User: The target is a DUF4411 domain-containing protein: MEKQERLFYKTIYCIDSNSLINITRYPGYPRELFPSIWNKLENMVNESELISQVEVFRELKRKEDKILEWCKQNKNMFKDINERQIKEVKNVKTKYNPNYWEMKTNDKSGHWADPWLISLSICEKTNTATIIIVTDEKNAENHIPYIANYFNIRCLNLIGFFKNIGIKC

The starting nanobody, numbered sequentially along its chain, is: QVQLVESGGGLVQPRGSLRLSCAASGFTSEPYSWSWYRQAPGKEREMVSTIYVVLEETNYSDSVKGRFTISRDNAKNTVYLHMNSLKPEDTAVYYCNAIAPEGIPWGQGTQVTVSS

Here is the predicted structure of the unmutated complex.
């Protein structure tokens, strides 16, 4: 028997809106001053290793942050809603406090991306793909790390993300 | 109840033009994307064009790129497929679909026939 063919495993990072905003603010990598870091992020987007969800893009549009220009140039990272995500968001809903869910979904002033980001992460998890959510949220009830844990999805904060992809902080 | 209704199909000569319409009703929120699909006899349904509302992008299959244009009228809650330079191989039933939090509704289809 010849040597076994290696399986190629891929780590996919699924990033929330605040983490995207904080790239330029905290830890402070302005695009013009740190092109190699941004080139690495763009390569990860092109390889489908850094993704996000269309509701995150909608949040970024409403906030009108300077990261939005970069996001518009990298729109392919923002995955649109599909049938599987619609099914999984129903499972995600069951892990939220019902009153909190109702408050967030009835909020007329904004859209809430968290359940869709988690739903996308569930959908992208495969035997050959490890999913990590990038979020600075604390592990507390109704927050992304708390909800994601029910689905065995690991979270990293932004600094942990950079360390994990080999960027010194 | 969410409904999509296609219209504008018909019989047309080669190199002719048609405009298909997809009128939507019953959505509680704006759809994320709208697509046109088509199905020719004996073939599987295939994507023709998609417009992504939030991302503000359009996509076309290679077979229609440069000839077909998808557009949206927000005020009328209607999506159009402008078909130019029609060929016999464009003959199919054309379906509209949308992706929204409420689900992925489909229209009933409208027949397009291109003859010589």
């Amino acid at each position: 028997m010849e040597k076994q063919e290696r399986l190629f495993y891929k780590t996919i990072y699924c990033i929330d809106s605040n983490s995207l905003i904080n790239i330029t603010r905290y830890p402070g990598y302005p695009r013009e001053l740190f092109p190699s870091i941004w080139n690495k992020l763009e390569n990860m987007v092109n390889e489908s290793e850094l993704i996000s969800q269309v509701e995150v893009f909608r949040e970024l549009k409403r906030k009108e942050d300077k990261i939005l220009e970069w996001c518009k140039q990298n729109k392919n990272m923002f995955k649109d809603i599909n049938e599987r995500q619609i099914k999984e968001v129903k499972n995600v809903k069951t892990k939220y406090n019902p009153n909190y869910w109702e408050m967030k979904t009835n909020d007329k002033s904004g859209h809430w991306a968290d359940p869709w980001l988690i739903s996308l992460s569930i959908c992208e998890k495969t035997n050959t793909a490890t999913i990590i959510i990038v979020t600075d949220e604390k592990n507390a009830e109704n927050h992304i790390p708390y909800i994601a844990n029910y689905f065995n999805i690991r979270c990293l904060n932004l600094i942990g993300f950079f360390k994990n992809i080999g960027i010194k902080c | 109840q969410v409904q999509l209704v296609e219209s504008g199909g018909g019989l047309v000569q080669p190199r002719g033009s048609l405009r298909l319409s997809c009128a939507a009703s019953g959505f509680t929120s704006e759809p994320y994307s709208w697509s046109w699909y088509r199905q020719a006899p004996g073939k599987e349904r295939e994507m023709v064009s998609t417009i992504y509302v939030v991302l503000e992008e359009t996509n076309y299959s290679d077979s229609v790129k440069g000839r077909f244009t998808i557009s949206r009228d927000n005020a009328k809650n209607t999506v159009y497929l402008h078909m130019n330079s029609l060929k016999p191989e464009d003959t199919a039933v054309y379906y509209c679909n949308a992706i929204a939090p409420e689900g992925i509704p489909w229209g009933q289809g409208t027949q397009v026939t291109v003859s010589s």

Expert: Every structure and outcome here is computed, so each verdict reflects a predicted interface rather than a laboratory measurement.

User: The first swap is Leu55 to Asn in the binder's CDR2. The starting design has no reliable placement on the target, so the leucine's contacts are unknown. Is this a predicted stronger binder, a weaker one, or no change?

Expert: A weaker binder, as predicted. The placement stays uncertain, so no contact explains the loss of ground. The starting design remains the reference against which variants are compared.

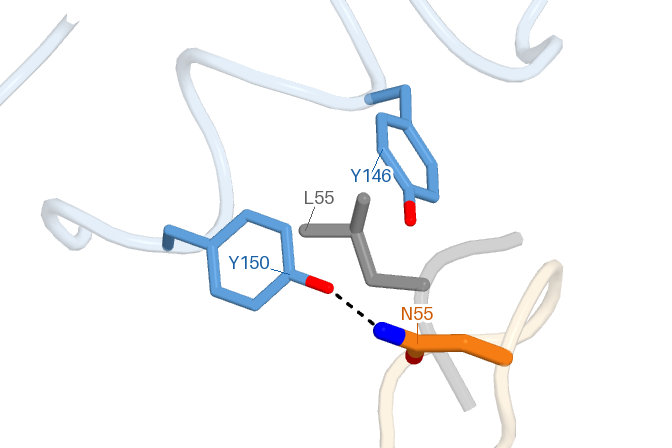
Leu55 to Asn near target Tyr146 and Tyr150, with the old side chain gray, the new one orange and target residues blue. Throughout, dashed lines are the polar contacts of just the one model drawn; the description keeps to bonds found in a majority of the models.

User: Glu56, also in CDR2, has no known partner. Briefly: Glu56 to Tyr and predicted binding?

Expert: Impairs it. An aromatic ring replaces a negative charge, but the pose is too doubtful to say which matters.

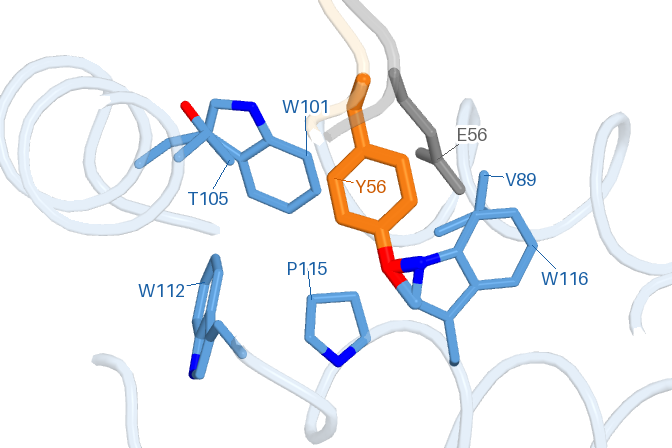
Glu56 to Tyr, with target residues including Trp101, Trp112 and Trp116.

User: Does pairing Val54 to Asn in CDR2 with Ala100 to Met in CDR3 tend to improve or spoil modelled binding? Neither original residue has established contacts.

Expert: It tends to spoil it. One position turns polar and the other grows, and with no settled pose, neither swap can be singled out.

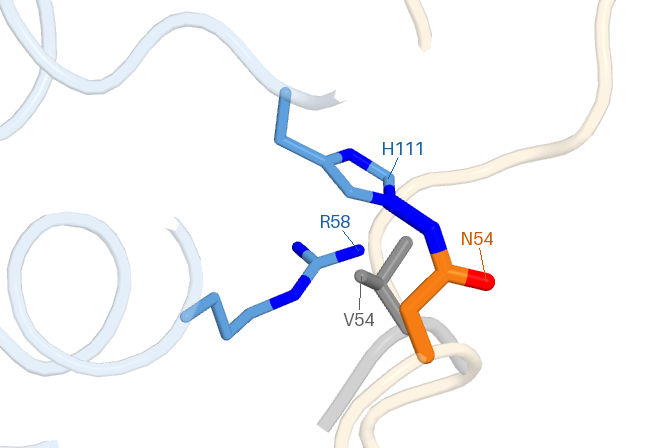
Val54 to Asn, with target Arg58 and His111.

User: Tyr32 in CDR1 and Ile99 in CDR3 also lack assigned partners. Would Tyr32 to Trp with Ile99 to Phe be worth keeping?

Expert: No, predicted binding declines. Both side chains get bulkier, but the complex is too uncertain to blame crowding.

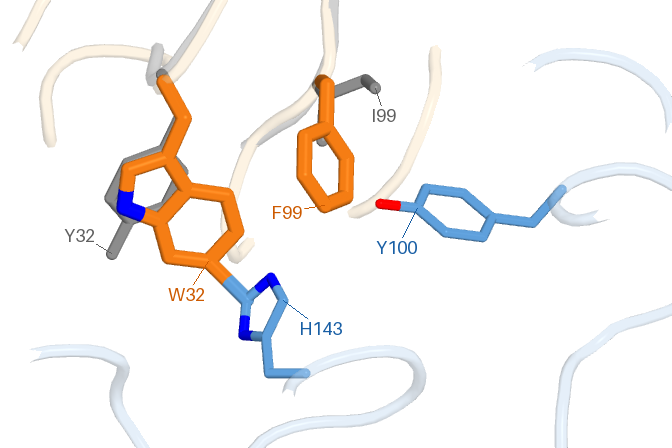
Tyr32 to Trp and Ile99 to Phe, with target Tyr100 and His143.

User: Back at the binder's Val54, its contacts still unknown, is Val54 to Tyr expected to increase affinity?

Expert: No, a decrease is expected. No dependable pose emerges, though a large ring may simply be too much for this position.

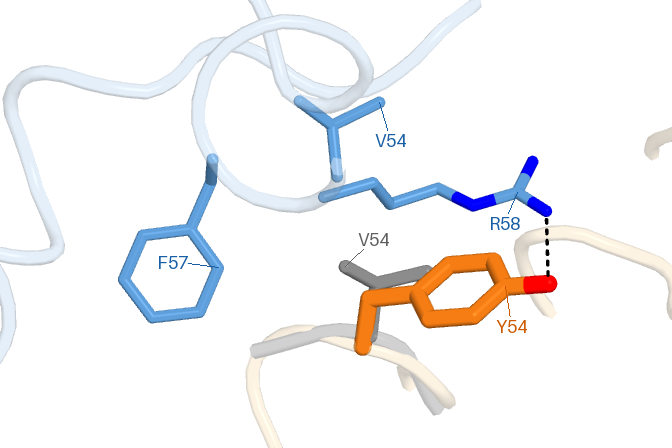
Val54 to Tyr, with target Val54, Phe57 and Arg58.

User: Sort Glu57 to Pro, at a CDR2 position with no defined contacts, into stronger, weaker or unchanged predicted binding.

Expert: Weaker. Proline restricts the backbone and removes an amide hydrogen, which could disturb the loop, but there is no trustworthy pose to check that against.

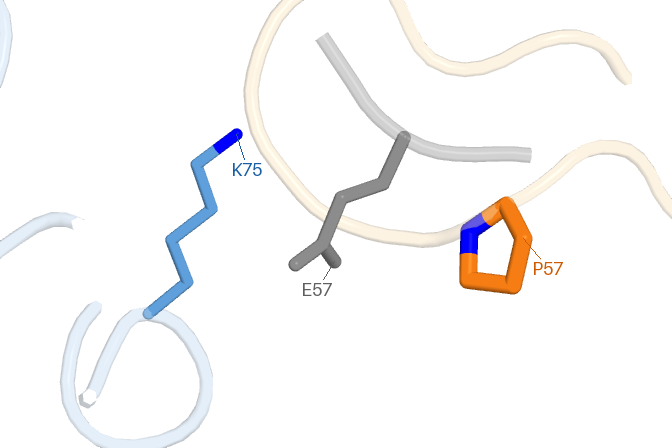
Glu57 to Pro, with target Lys75.

User: Tyr32 to Trp together with Leu55 to Gly, neither starting from known contacts: what happens to modelled binding?

Expert: It is impaired, and the placement remains unresolved. Each position has now changed in two weaker variants, but Trp32 never appears alone, so its share is unclear.

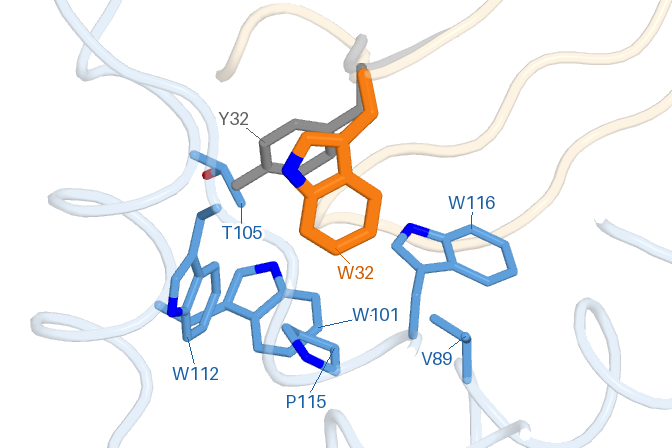
Tyr32 to Trp, with target residues including Trp101, Trp112 and Trp116.

User: Ile104 in CDR3 has no identified neighbor on the target. Does Ile104 to Val tend to help or hurt in the predictions?

Expert: It seems to do neither. The pose is still uncertain. Valine keeps the branched, nonpolar character with one carbon less, which may be why little changes. The reference keeps isoleucine.

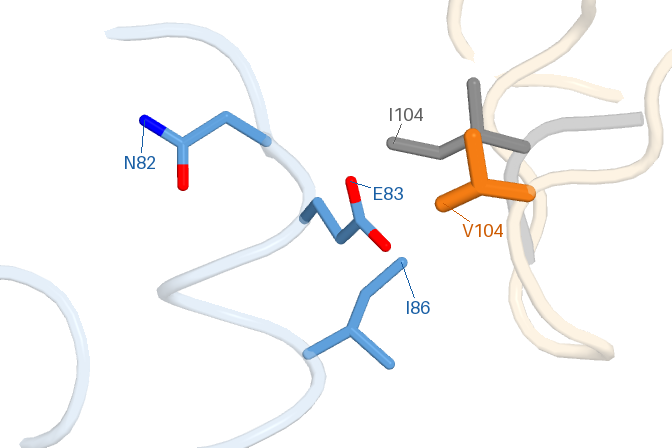
Ile104 to Val, with target Asn82, Glu83 and Ile86.

User: What Tyr52 in CDR2 touches is undetermined. If Tyr52 to Met were adopted, would it be worth keeping?

Expert: No, computed binding declines. A flexible chain replaces the ring and its hydroxyl, but there are no reliable contacts to explain the result.

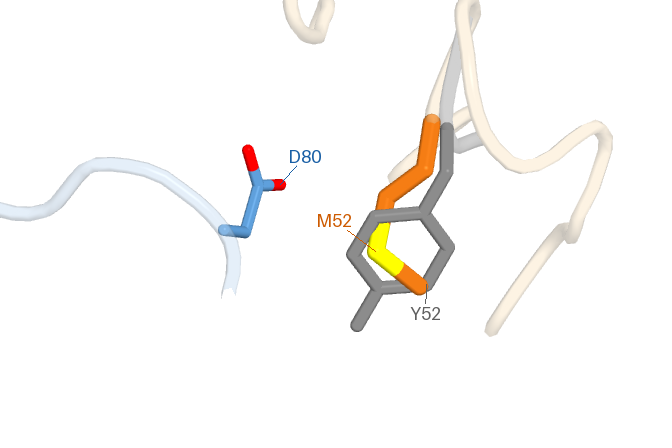
Tyr52 to Met, with target Asp80.

User: Is Ser33 to Ala in CDR1, combined with Ile104 to Thr, expected to raise affinity? Neither old residue has a clear partner.

Expert: No, it is expected to fall. One hydroxyl goes and another arrives, and without a credible pose their effects cannot be separated.

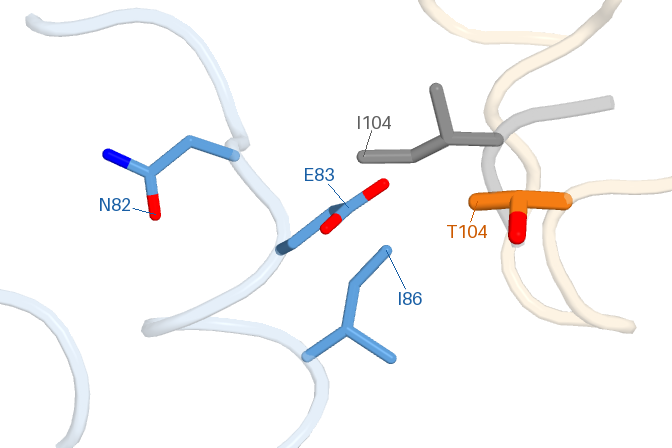
Ile104 to Thr, with target Asn82, Glu83 and Ile86.

User: The binder's Val54 still has no assigned contacts. Which bin does Val54 to Ile fall into: predicted stronger, weaker or unchanged?

Expert: Stronger, and the model now places the nanobody with confidence. Ile54 rests against the target's Val54 and Arg58, both in a helical stretch. The extra carbon probably reaches nonpolar surface that valine covers less well. A medium-sized hydrophobic preference would also fit the weaker variants carrying polar Asn or bulky Tyr here. This becomes the reference.

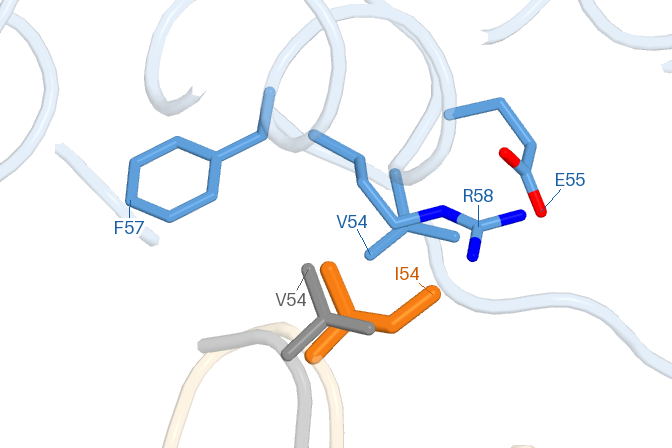
Val54 to Ile, with target Val54, Glu55, Phe57 and Arg58.

User: In this reference, the binder's Tyr32 leans on target Ile81 and its Tyr52 on target Asp80. Briefly: Tyr32 to Met plus Tyr52 to Thr, and predicted binding?

Expert: Impairs it, and the pose becomes unreliable again. Losing both rings plausibly removes support along that target loop, though either swap could be responsible.

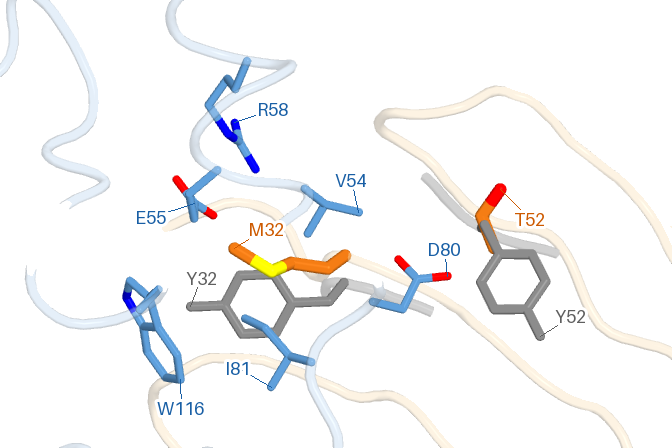
Tyr32 to Met and Tyr52 to Thr, with target residues including Asp80 and Ile81.

User: Tyr52 lies against target Asp80 without a hydrogen bond. Does Tyr52 to His tend to improve or spoil modelled binding?

Expert: It tends to improve it. His52 forms a hydrogen bond with Asp80, while the binder's Tyr32 gains contact with target Arg58 and its Ile104 with target Asn82. The smaller ring likely sets a donor at a suitable distance from the carboxylate. Methionine has no such donor, and threonine's may not reach. His52 joins the reference.

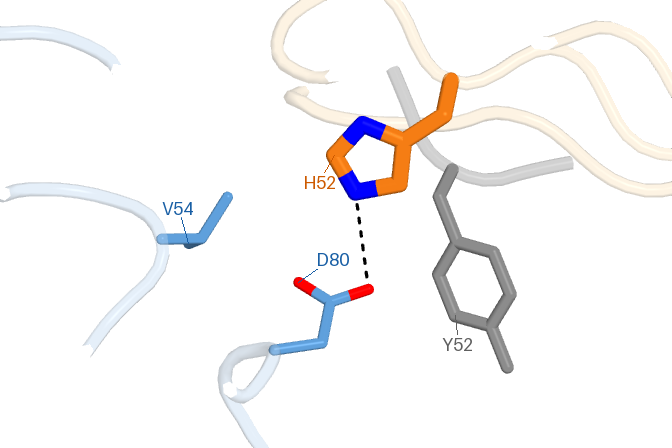
Tyr52 to His, with target Val54 and Asp80.

User: The binder's Ser33 only grazes target Asp80, and its Ala100 just brushes target Ile86. Would Ser33 to Asn with Ala100 to Ser be worth adopting?

Expert: Yes, predicted binding improves greatly. Asn33 hydrogen-bonds to Asp80, while Ser100 makes only faint contact with target Ile81 and Ile86. The binder's Tyr32 gives up target Glu55 and Arg58, including a hydrogen bond to Glu55, and bonds to the backbone of Ile81 instead. Ile54 also reaches target Phe57.

Asparagine's longer reach toward the carboxylate is a plausible explanation, but neither swap is tested alone, so the credit belongs to the pair. Both enter the reference.

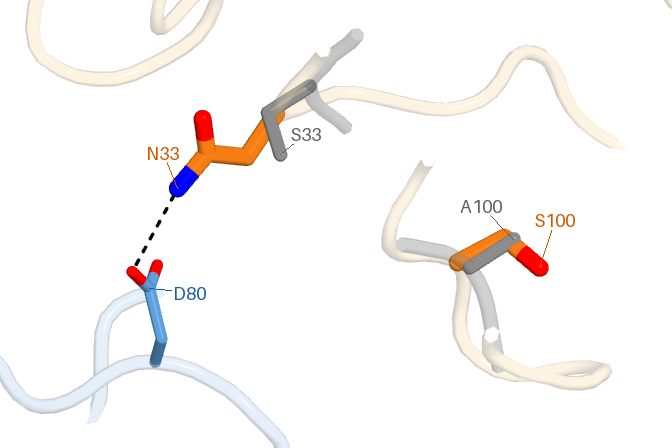
Ala100 to Ser and Ser33 to Asn, with target Asp80.

User: His52 bonds to target Asp80, and Pro101 in CDR3 sits against target Ile81 and Trp116. Is His52 to Phe with Pro101 to Leu expected to increase affinity?

Expert: No, a decrease is expected. Phe52 touches Asp80 without bonding, and Leu101 keeps only Trp116. The binder's Asn33 gains a hydrogen bond to the target's Ile81 backbone, but Tyr32 loses its own, along with its contact with target Val54. Ile54 leaves target Phe57. The missing histidine bond may contribute, though this variant cannot separate the swaps.

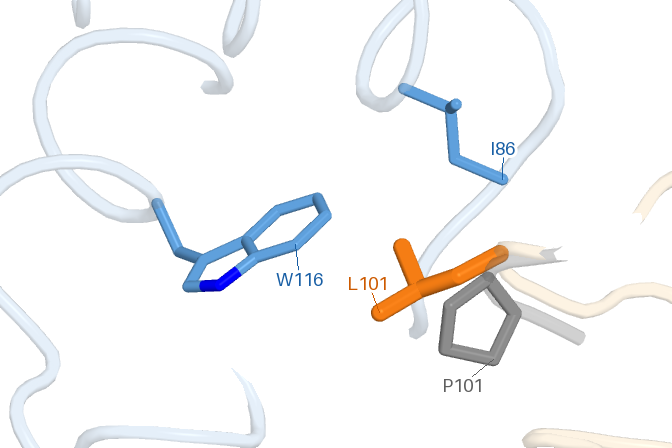
Pro101 to Leu, with target Ile86 and Trp116.

User: The binder's Ile104 nestles against target Asn82, Glu83 and Ile86. Sort Ile104 to Thr, on its own: stronger, weaker or no change in the predictions?

Expert: Weaker. Thr104 hydrogen-bonds to Glu83 through both side chain and backbone, but the packing is gone, and Ile54 loses target Phe57. Exposed hydrogen bonds compete with water and probably do not repay the lost nonpolar contact. That fits valine being tolerated earlier, while the other threonine variant also fell back.

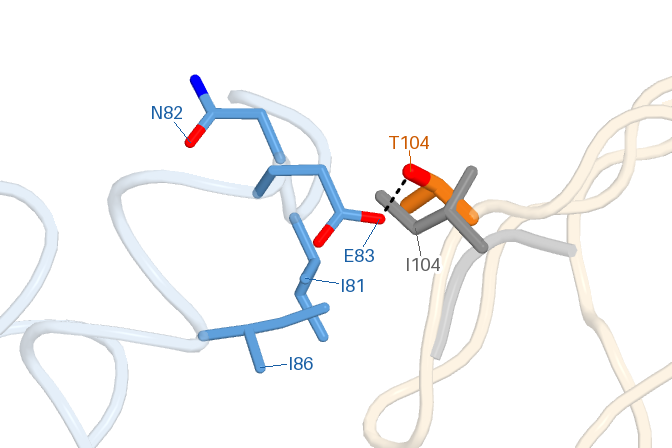
Ile104 to Thr, with target Ile81, Asn82, Glu83 and Ile86.

User: Now His52 to Phe alone, at the residue that bonds to target Asp80. What does it do to computed binding?

Expert: Impairs it severely. Phe52 merely lies against Asp80, and the binder's Asn33 loses its bond to that residue too. Tyr32 lets go of target Val54 and the Ile81 backbone. A ring with no donor likely leaves the carboxylate poorly satisfied and unsettles the neighboring contacts. The drop is larger than with Leu101 present, so that earlier decline cannot be pinned on the leucine.

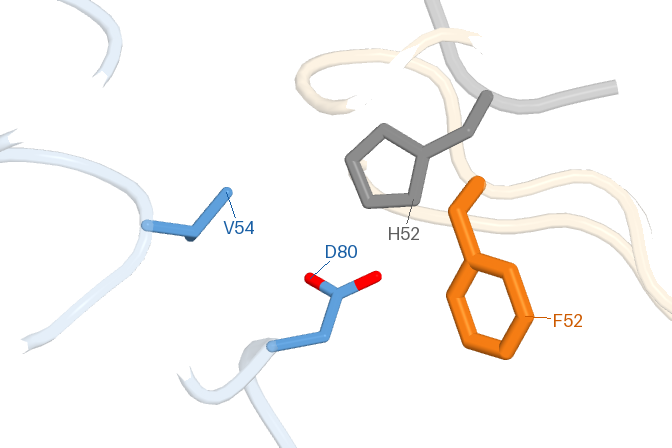
His52 to Phe, with target Val54 and Asp80.

User: Ser29 in CDR1 has no consistent contact with the target, whereas His52 bonds to target Asp80. Does Ser29 to Gly with His52 to Phe tend to improve or spoil predicted binding?

Expert: It spoils it badly. Gly29 finds no lasting partner, and Phe52 again touches Asp80 without bonding. The binder's Tyr32 trades the target's Ile81 backbone for packing and a hydrogen bond with Glu55. Ile54 loses target Phe57, and Leu55 loses its packing against target Lys75. Since Phe52 alone causes a large drop, it is the likely cause here too.

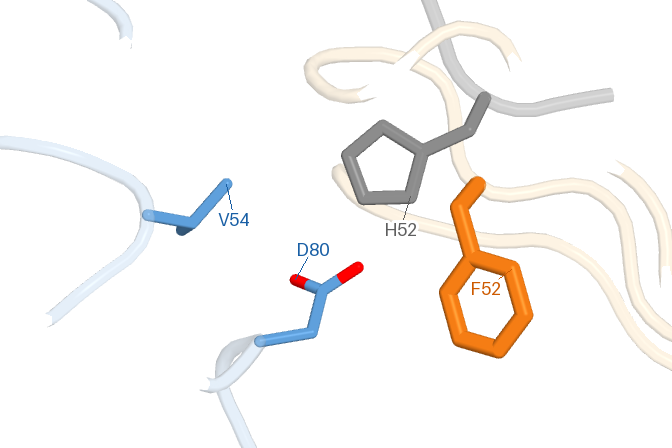
His52 to Phe, with target Val54 and Asp80.

User: Which design comes out best overall?

Expert: The reference carrying Ser33 to Asn, Tyr52 to His, Val54 to Ile and Ala100 to Ser. It has a confidently modelled interface and is predicted to bind far better than the start.

Its sequence is: QVQLVESGGGLVQPRGSLRLSCAASGFTSEPYNWSWYRQAPGKEREMVSTIHVILEETNYSDSVKGRFTISRDNAKNTVYLHMNSLKPEDTAVYYCNAISPEGIPWGQGTQVTVSS

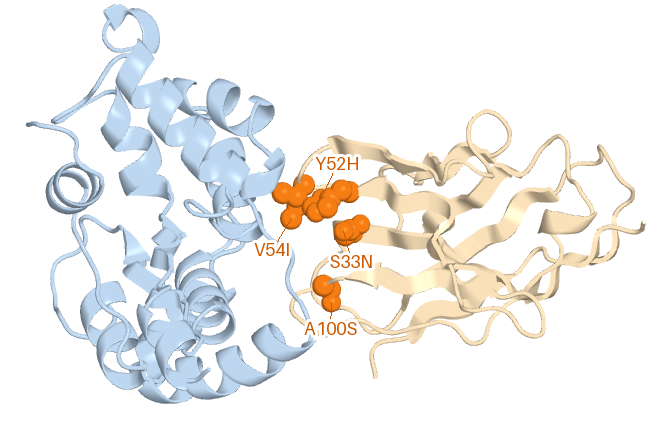
The whole final complex, with the target pale blue, the binder pale orange and the side chains that differ from the start as orange spheres.

User: What does this target want from a binder?

Expert: The predictions favor well-placed hydrogen-bond donors around the target's Asp80, supplied by the binder's His52 and Asn33. Next to them, Tyr32 bonds to the target's Ile81 backbone and rests against its Ile81 and Val54.

They also favor medium-sized hydrophobic side chains on either side. In CDR2, Ile54 covers target Val54, Phe57 and Arg58, while Leu55 meets target Val54, Phe57 and Lys75. Their backbones bond to target Lys61 and Lys75, respectively. The binder's Glu56 forms a salt bridge with Lys61, and its Glu57 lies along Lys75. In CDR3, Ile99 meets target Asp80 and Ile81, Pro101 meets Ile81 and Trp116, and Ile104 covers Asn82, Glu83 and Ile86.

The clearest things to avoid in the binder are phenylalanine at 52 and threonine at 104, even though the latter adds hydrogen bonds. Met52, Tyr54, Asn55, Tyr56 and Pro57 are also disfavored, though that evidence comes from designs whose placement is uncertain.